Biochemist: The target is rubrerythrin from Bacteroidales: MTHLSVSEERRNGVSQRGKYREELLRSQQGELDAVLMYQRLAKVVKTDKEREAFLQLAKEEGRHASVFHAYTQKALKPKKTMARIMPILYCLLGKKRLYKMIAKGEYDAAVGYEHLIADFPEVESVKNDEKRHGDIVSGLL

The starting minibinder is: MEEFEVEGRKFTATYHEGSPANVALVQYTDADGEPDAVNFNYENPETASEEIRAQLEEFVAEQ

Here is the predicted structure of the unmutated complex.
Amino acid sequence: MTHLSVSEERRNGVSQRGKYREELLRSQQGELDAVLMYQRLAKVVKTDKEREAFLQLAKEEGRHASVFHAYTQKALKPKKTMARIMPILYCLLGKKRLYKMIAKGEYDAAVGYEHLIADFPEVESVKNDEKRHGDIVSGLL
Amino acid sequence: MEEFEVEGRKFTATYHEGSPANVALVQYTDADGEPDAVNFNYENPETASEEIRAQLEEFVAEQ
Repeated sequence: MTHLSVSEERRNGVSQRGKYREELLRSQQGELDAVLMYQRLAKVVKTDKEREAFLQLAKEEGRHASVFHAYTQKALKPKKTMARIMPILYCLLGKKRLYKMIAKGEYDAAVGYEHLIADFPEVESVKNDEKRHGDIVSGLL
Repeated sequence: MEEFEVEGRKFTATYHEGSPANVALVQYTDADGEPDAVNFNYENPETASEEIRAQLEEFVAEQ
């Protein structure tokens, strides 16, 4: 599977979208879950600046979920686990440690999306947003 | 951004024209009072509102 022949593609019926399908679905799920996570986090932070930042991030994760949905064409339901845990983590870790963890997650997502761009060009805007999201969350400290 | 009301429930749609498909994110409050969301395709930006309303009506009926 390091390279595909014409007969290997015919036998499997695999396209590049099929090759990446599970990864695209995981990315779609993660972005959709993040909408709820950031909305929840906005309700527990102490300043208007933080609240407004997290509400804006929630909106942008919604756009990202839509980008992945356009490729996968599968409706997903957001999982509420992270959104429910986030207020607890805020209380237990404090904002300094929590925001560093969130920013790292955003930067890791940007790195992880890079290899998708050649086959899925709309993901480039998602990757760039994730890097900027890391900068925004870091800047709240 | 467009607000819908279906059977007394409010939904907020944000439209994302793109490739290979146009997709709306629809945000709402679930039966437990918690934030929730769902995505729908739409084919034509000029009819997006009608397309999304029809899908929301079906979505609510299936709840």

Structural biologist: All the structures and binding outcomes here are computed predictions, not measurements.

Biochemist: Is binding preserved, improved or reduced following A37K?

Structural biologist: Greatly reduced, the prediction says. Ala37, on the binder's fourth strand, only grazes the target's Leu32 and Pro78, and with lysine there is no reliable bound pose. A long, charged side chain probably fits badly beside those nonpolar residues. The starting design remains our reference, the design each replacement is made on and compared with.

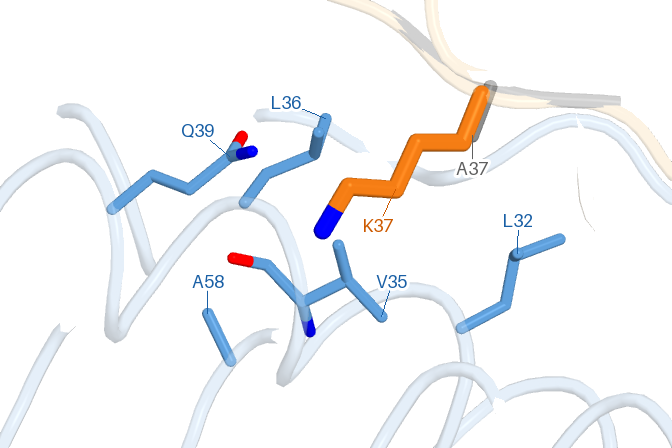
A37K laid onto the earlier pose near target Leu32, Val35, Leu36, Gln39 and Ala58, with the old side chain gray, the new one orange and target residues blue. The close-ups each come from a single predicted structure, whose polar contacts are dashed; a bond that most other predictions lack is treated as absent in the text.

Biochemist: After A24R, how well does this binder bind?

Structural biologist: Probably far less well, so alanine stays. On the third strand, Ala24 just brushes the target's Ser66. The arginine variant cannot be placed on the target with confidence, so I can only suspect that its bulk or charge disturbs how this strand sits.

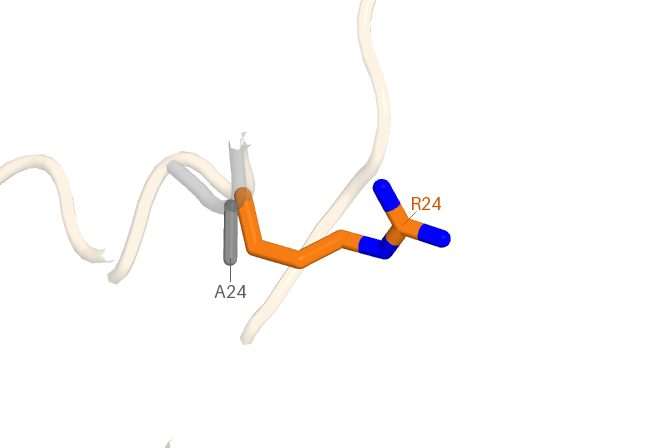
A24R laid onto the earlier pose, with no target residue close enough to be drawn.

Biochemist: How would binding shift if the binder took on A21L?

Structural biologist: It would likely weaken, and the reference stands. Ala21 lies in a binder loop against the target's Ala70, while the leucine version finds no convincing pose. Facing alanines let backbones approach closely, and a larger side chain may push them apart.

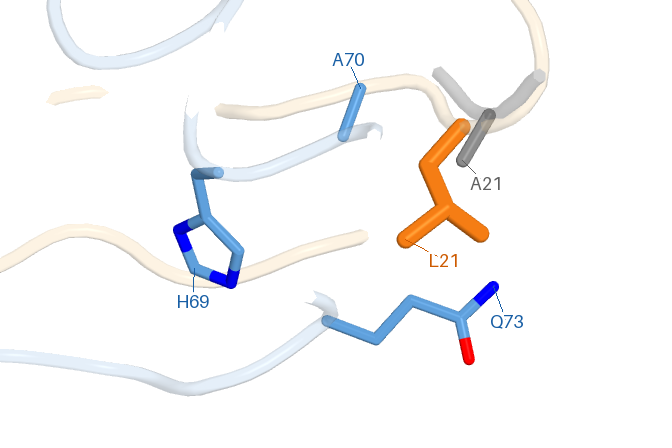
A21L with target His69, Ala70 and Gln73.

Biochemist: Give me a call on E34A: keep, cut or indifferent?

Structural biologist: Indifferent; predicted binding is about flat, and Glu34 stays. From the fourth strand it skims the target's Arg40 and Lys80, and alanine retains only the faint contact with Lys80. Elsewhere, binder Ser19 meets target Glu122 and binder Asp36 forms a salt bridge to target Lys77, with no net benefit. The glutamate seems to contribute little in this design.

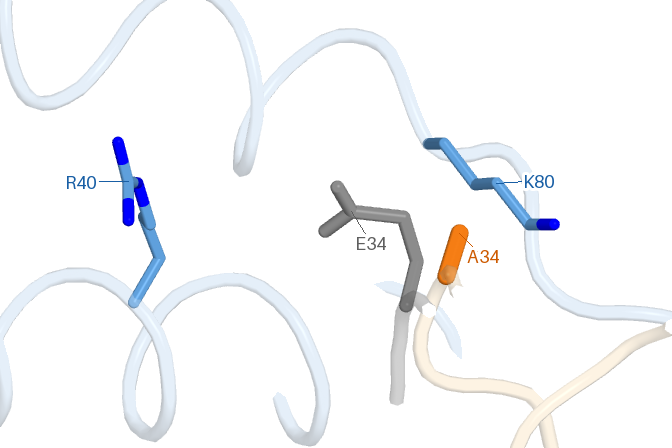
E34A with target Arg40 and Lys80.

Biochemist: What would you expect H16Y to do to the strength of binding, if anything?

Structural biologist: Probably weaken it, so we retain histidine. His16, on the second strand, rests against the target's Arg63 and Ser66. Tyrosine keeps those contacts, reaches target Gly62 and hydrogen-bonds to the backbone of Arg63. Binder Asp36 also pairs with target Lys77, and binder Asn41 bonds to target His69. These added contacts don't explain the decline.

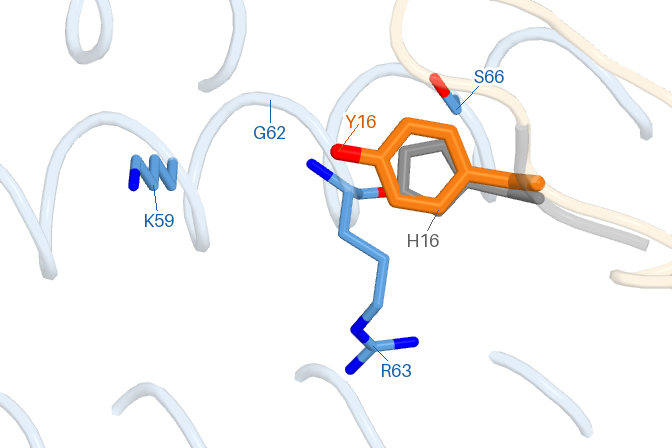
H16Y with target Lys59, Gly62, Arg63 and Ser66.

Biochemist: Would L25Y count as an affinity-maturing change?

Structural biologist: No, it sharply erodes predicted affinity and is dropped. Leu25, on the third strand, lies over Gly62 in a target helix. With tyrosine, no dependable pose emerges. Either the ring or its hydroxyl could be at fault, and this step can't separate them.

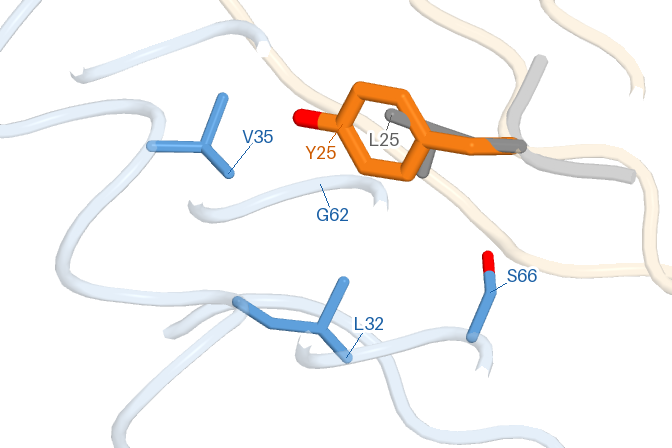
L25Y with target Leu32, Val35, Gly62 and Ser66.

Biochemist: Is binding preserved, improved or reduced with L25F?

Structural biologist: Improved, by the prediction, and this becomes the reference. Phe25 covers the target's Gly62 as leucine did, and extends to its Leu32 and Val35. Binder Ser19 also gains contact with target Glu122, binder Glu34 with target Lys80, and binder Asp36 forms a salt bridge to target Lys77.

Glycine has no side chain, so it leaves a hollow on a helix where a flat ring can lie. Since tyrosine differs only by its hydroxyl, I infer that this site welcomes the ring but lacks room or a hydrogen-bond partner for a polar tip.

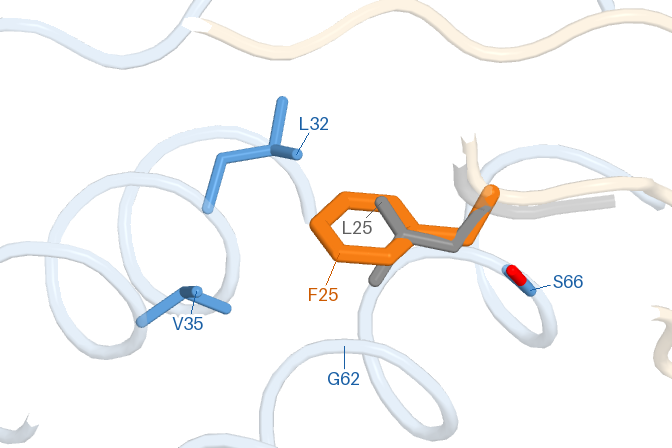
L25F with target Leu32, Val35, Gly62 and Ser66.

Biochemist: After N39L, how well does it bind?

Structural biologist: Probably better than before, so Leu39 joins Phe25 in the reference. Asn39, on the fourth strand, leans on the target's His69. Leucine keeps that contact and adds the target's Leu32 and Ala65. Similar in size to asparagine but nonpolar, it plausibly suits those hydrocarbon neighbours better.

The surroundings adjust too. Binder Glu34 trades its contact with target Lys80 for a salt bridge to Arg40, binder Phe25 loses touch with target Leu32, and a hydrogen bond from binder Tyr28 to target Lys77 disappears.

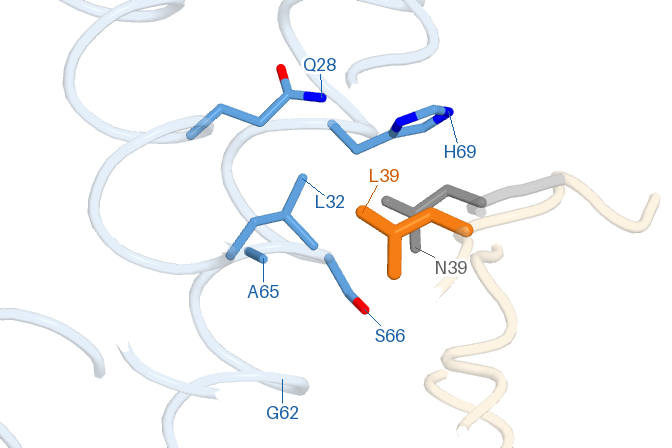
N39L with target Gln28, Leu32, Gly62, Ala65, Ser66 and His69.

Biochemist: How would binding shift with V23Y?

Structural biologist: It would likely weaken a great deal, so valine stays. Val23, on the third strand, nestles among the target's Ser66, His69 and Ala70. Tyrosine instead lies against its Gly62, Arg63 and Ser66, and the whole pose shifts. Binder His16 loses target Arg63 and Ser66, and binder Pro20 loses target Tyr71. New contacts from binder Leu39 to target Ser66 and binder Phe59 to target Lys77 don't compensate. The ring appears too large for the space valine fills.

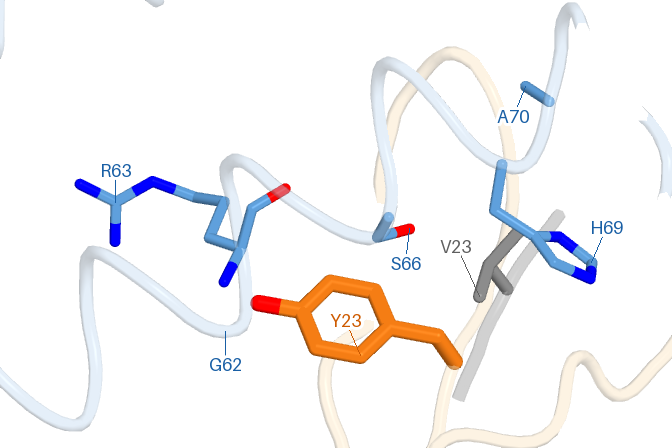
V23Y with target Gly62, Arg63, Ser66, His69 and Ala70.

Biochemist: Your call on M1Y: keep, cut or indifferent?

Structural biologist: Cut; modelled binding worsens. Met1, at the very start of the binder chain, has only a glancing contact with the target's Lys59, and tyrosine finds no lasting partner on the target. So small a change in contacts leaves the cause unclear.

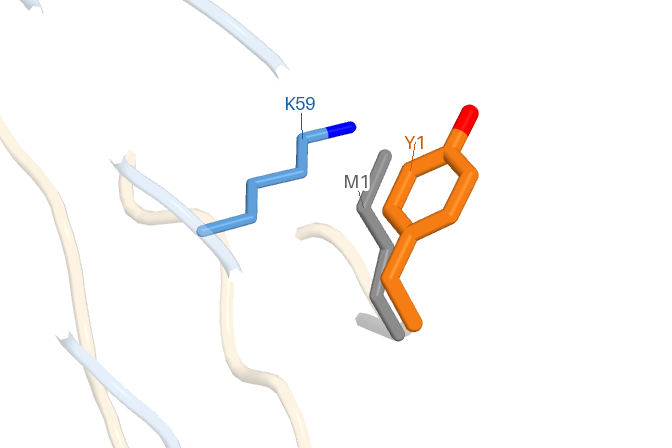
M1Y with target Lys59.

Biochemist: What do you expect V38R to do to binding strength?

Structural biologist: Probably strengthen it, and Arg38 is carried into the reference. Val38, on the fourth strand, makes no consistent contact with the target. Arginine reaches out to lie against the target's Lys77, and binder Asn41 gains a hydrogen bond to target His69. Arginine and lysine are both positive, which would ordinarily count against the pairing. Contact between their long side chains, or the new hydrogen bond, may outweigh the repulsion.

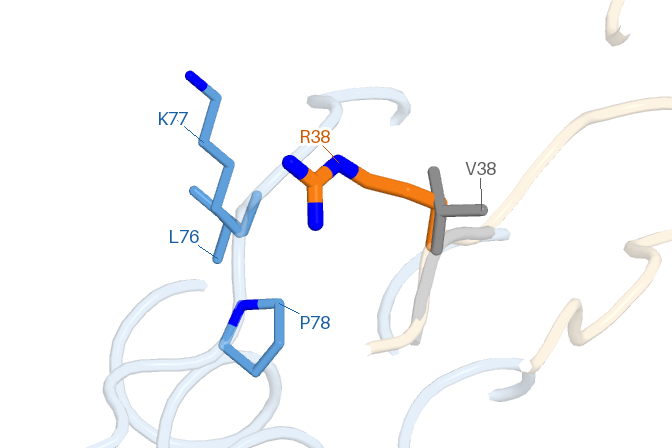
V38R with target Leu76, Lys77 and Pro78.

Biochemist: Would H16F be an affinity-maturing replacement?

Structural biologist: No, computed affinity falls steeply, and the reference is unchanged. Phenylalanine sits against the target's Arg63 and Ser66 just as histidine does. Binder Ser19 gains a hydrogen bond to target Glu122 and binder Glu34 a salt bridge to target Arg84, while binder Leu39 loses target Leu32. That loss may matter, but the contacts hardly account for so large a drop.

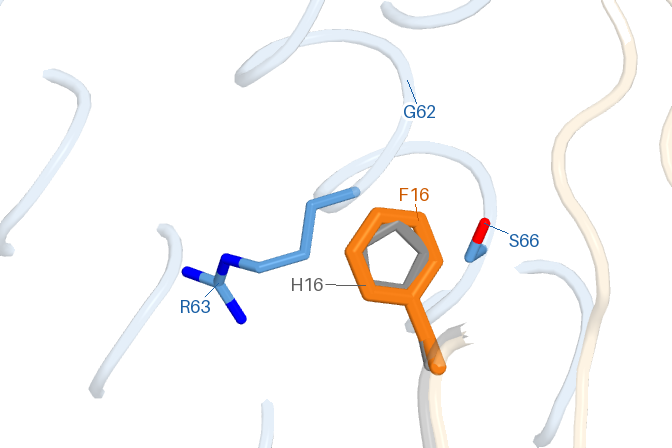
H16F with target Gly62, Arg63 and Ser66.

Biochemist: And following H16I, is binding preserved, improved or reduced?

Structural biologist: Predicted to be much reduced, so His16 stays. Where histidine lies along the target's Arg63 and Ser66, isoleucine leaves the binder without a trustworthy pose. Taken with tyrosine and phenylalanine, this suggests that the polar patch prefers a compact, polar ring to a larger or greasier side chain.

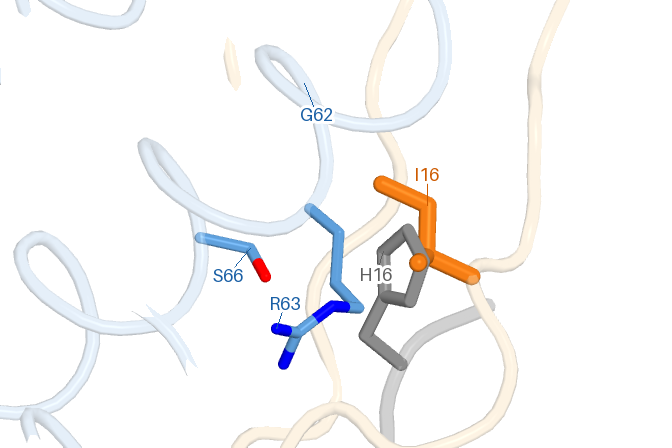
H16I with target Gly62, Arg63 and Ser66.

Biochemist: How well does the binder bind after S19T?

Structural biologist: Probably about as well as before, so the reference keeps serine. Ser19, in a binder loop, touches the target's Glu122, and threonine makes a hydrogen bond to it. Such a bond may gain little because it replaces similar bonds to water.

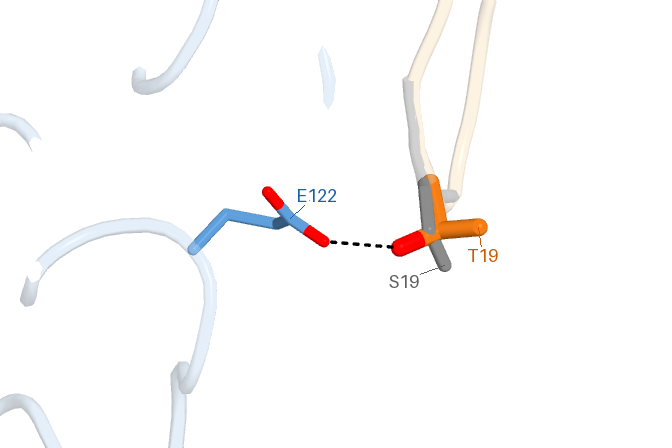
S19T with target Glu122.

Biochemist: How would binding shift if the binder took on A37V?

Structural biologist: It would probably hardly shift, and the replacement isn't carried forward. Alanine only brushes the target's Leu32 and Pro78, whereas valine settles against Pro78, and binder Gln27 gains a hydrogen bond to target Gln39. Set beside the earlier lysine step, this suggests the position tolerates a small nonpolar side chain without rewarding the extra bulk.

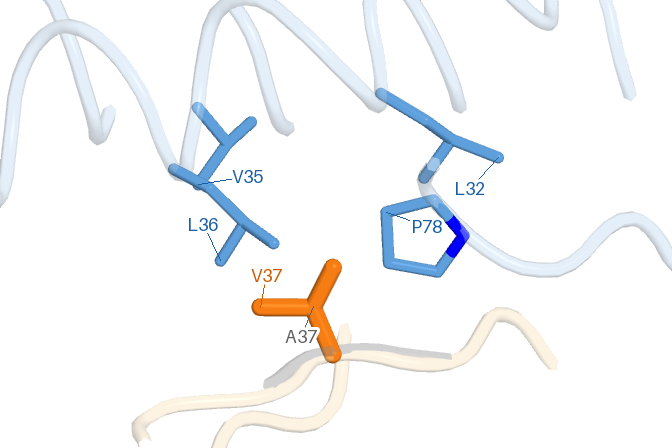
A37V with target Leu32, Val35, Leu36 and Pro78.

Biochemist: Give me a call on N41H: keep, cut or indifferent?

Structural biologist: Cut; predicted binding is far worse. Asn41, on the fourth strand, hydrogen-bonds to the target's His69 and Gln73. Histidine bonds to His69 and presses against it, but gives up Gln73. Binder Ser19 also loses target Glu122, and binder Leu39 loses target Leu32. The small amide seems to bridge its partners in a way the bulkier ring cannot.

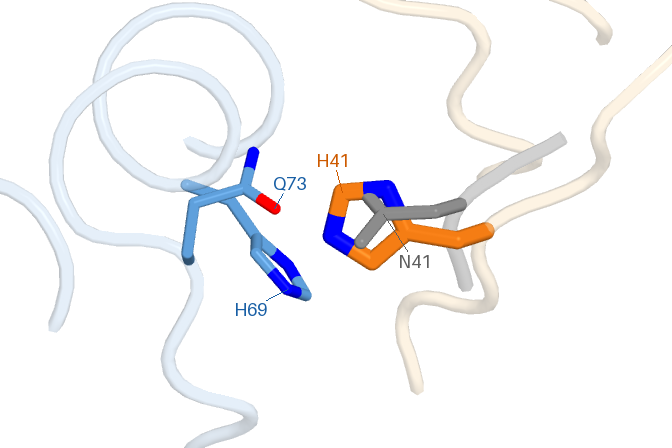
N41H with target His69 and Gln73.

Biochemist: Which design comes out best overall?

Structural biologist: The one carrying L25F, N39L and V38R. It is predicted to bind far better than the starting design, and its interface is modelled with confidence.

Its sequence is: MEEFEVEGRKFTATYHEGSPANVAFVQYTDADGEPDARLFNYENPETASEEIRAQLEEFVAEQ

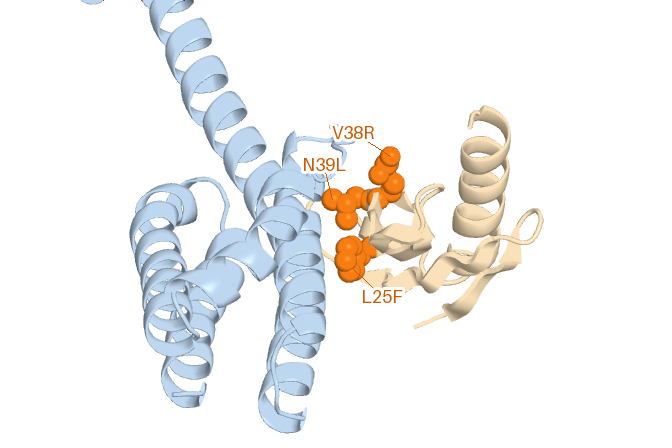
The whole final complex, with the target pale blue, the binder pale orange and the side chains changed by L25F, V38R and N39L as orange spheres.

Biochemist: So what does this target want from a binder?

Structural biologist: The predictions favor strands laid across its helices, with well-fitted nonpolar side chains: phenylalanine at binder position 25 over target Val35 and Gly62, and leucine at 39 against target Leu32, Ala65, Ser66 and His69. Around target Ala70 they favor compact residues, as in the binder's Ala21 and Val23, with Pro20 alongside.

Among the binder's polar residues, they favor His16 against target Arg63 and Ser66, Asn41 bonding to target His69 and Gln73, and Arg38 beside target Lys77 despite the like charge. Salt bridges also link binder Asp30 and Asp36 to target Lys80, and binder Glu34 to target Arg40, though no step isolates their worth.

The predictions argue against lysine at binder position 37, arginine at 24, tyrosine at 1 or 25, and extra bulk at 21 or 23. They also favor leaving His16 and Asn41 alone, even when a replacement appears to offer new contacts.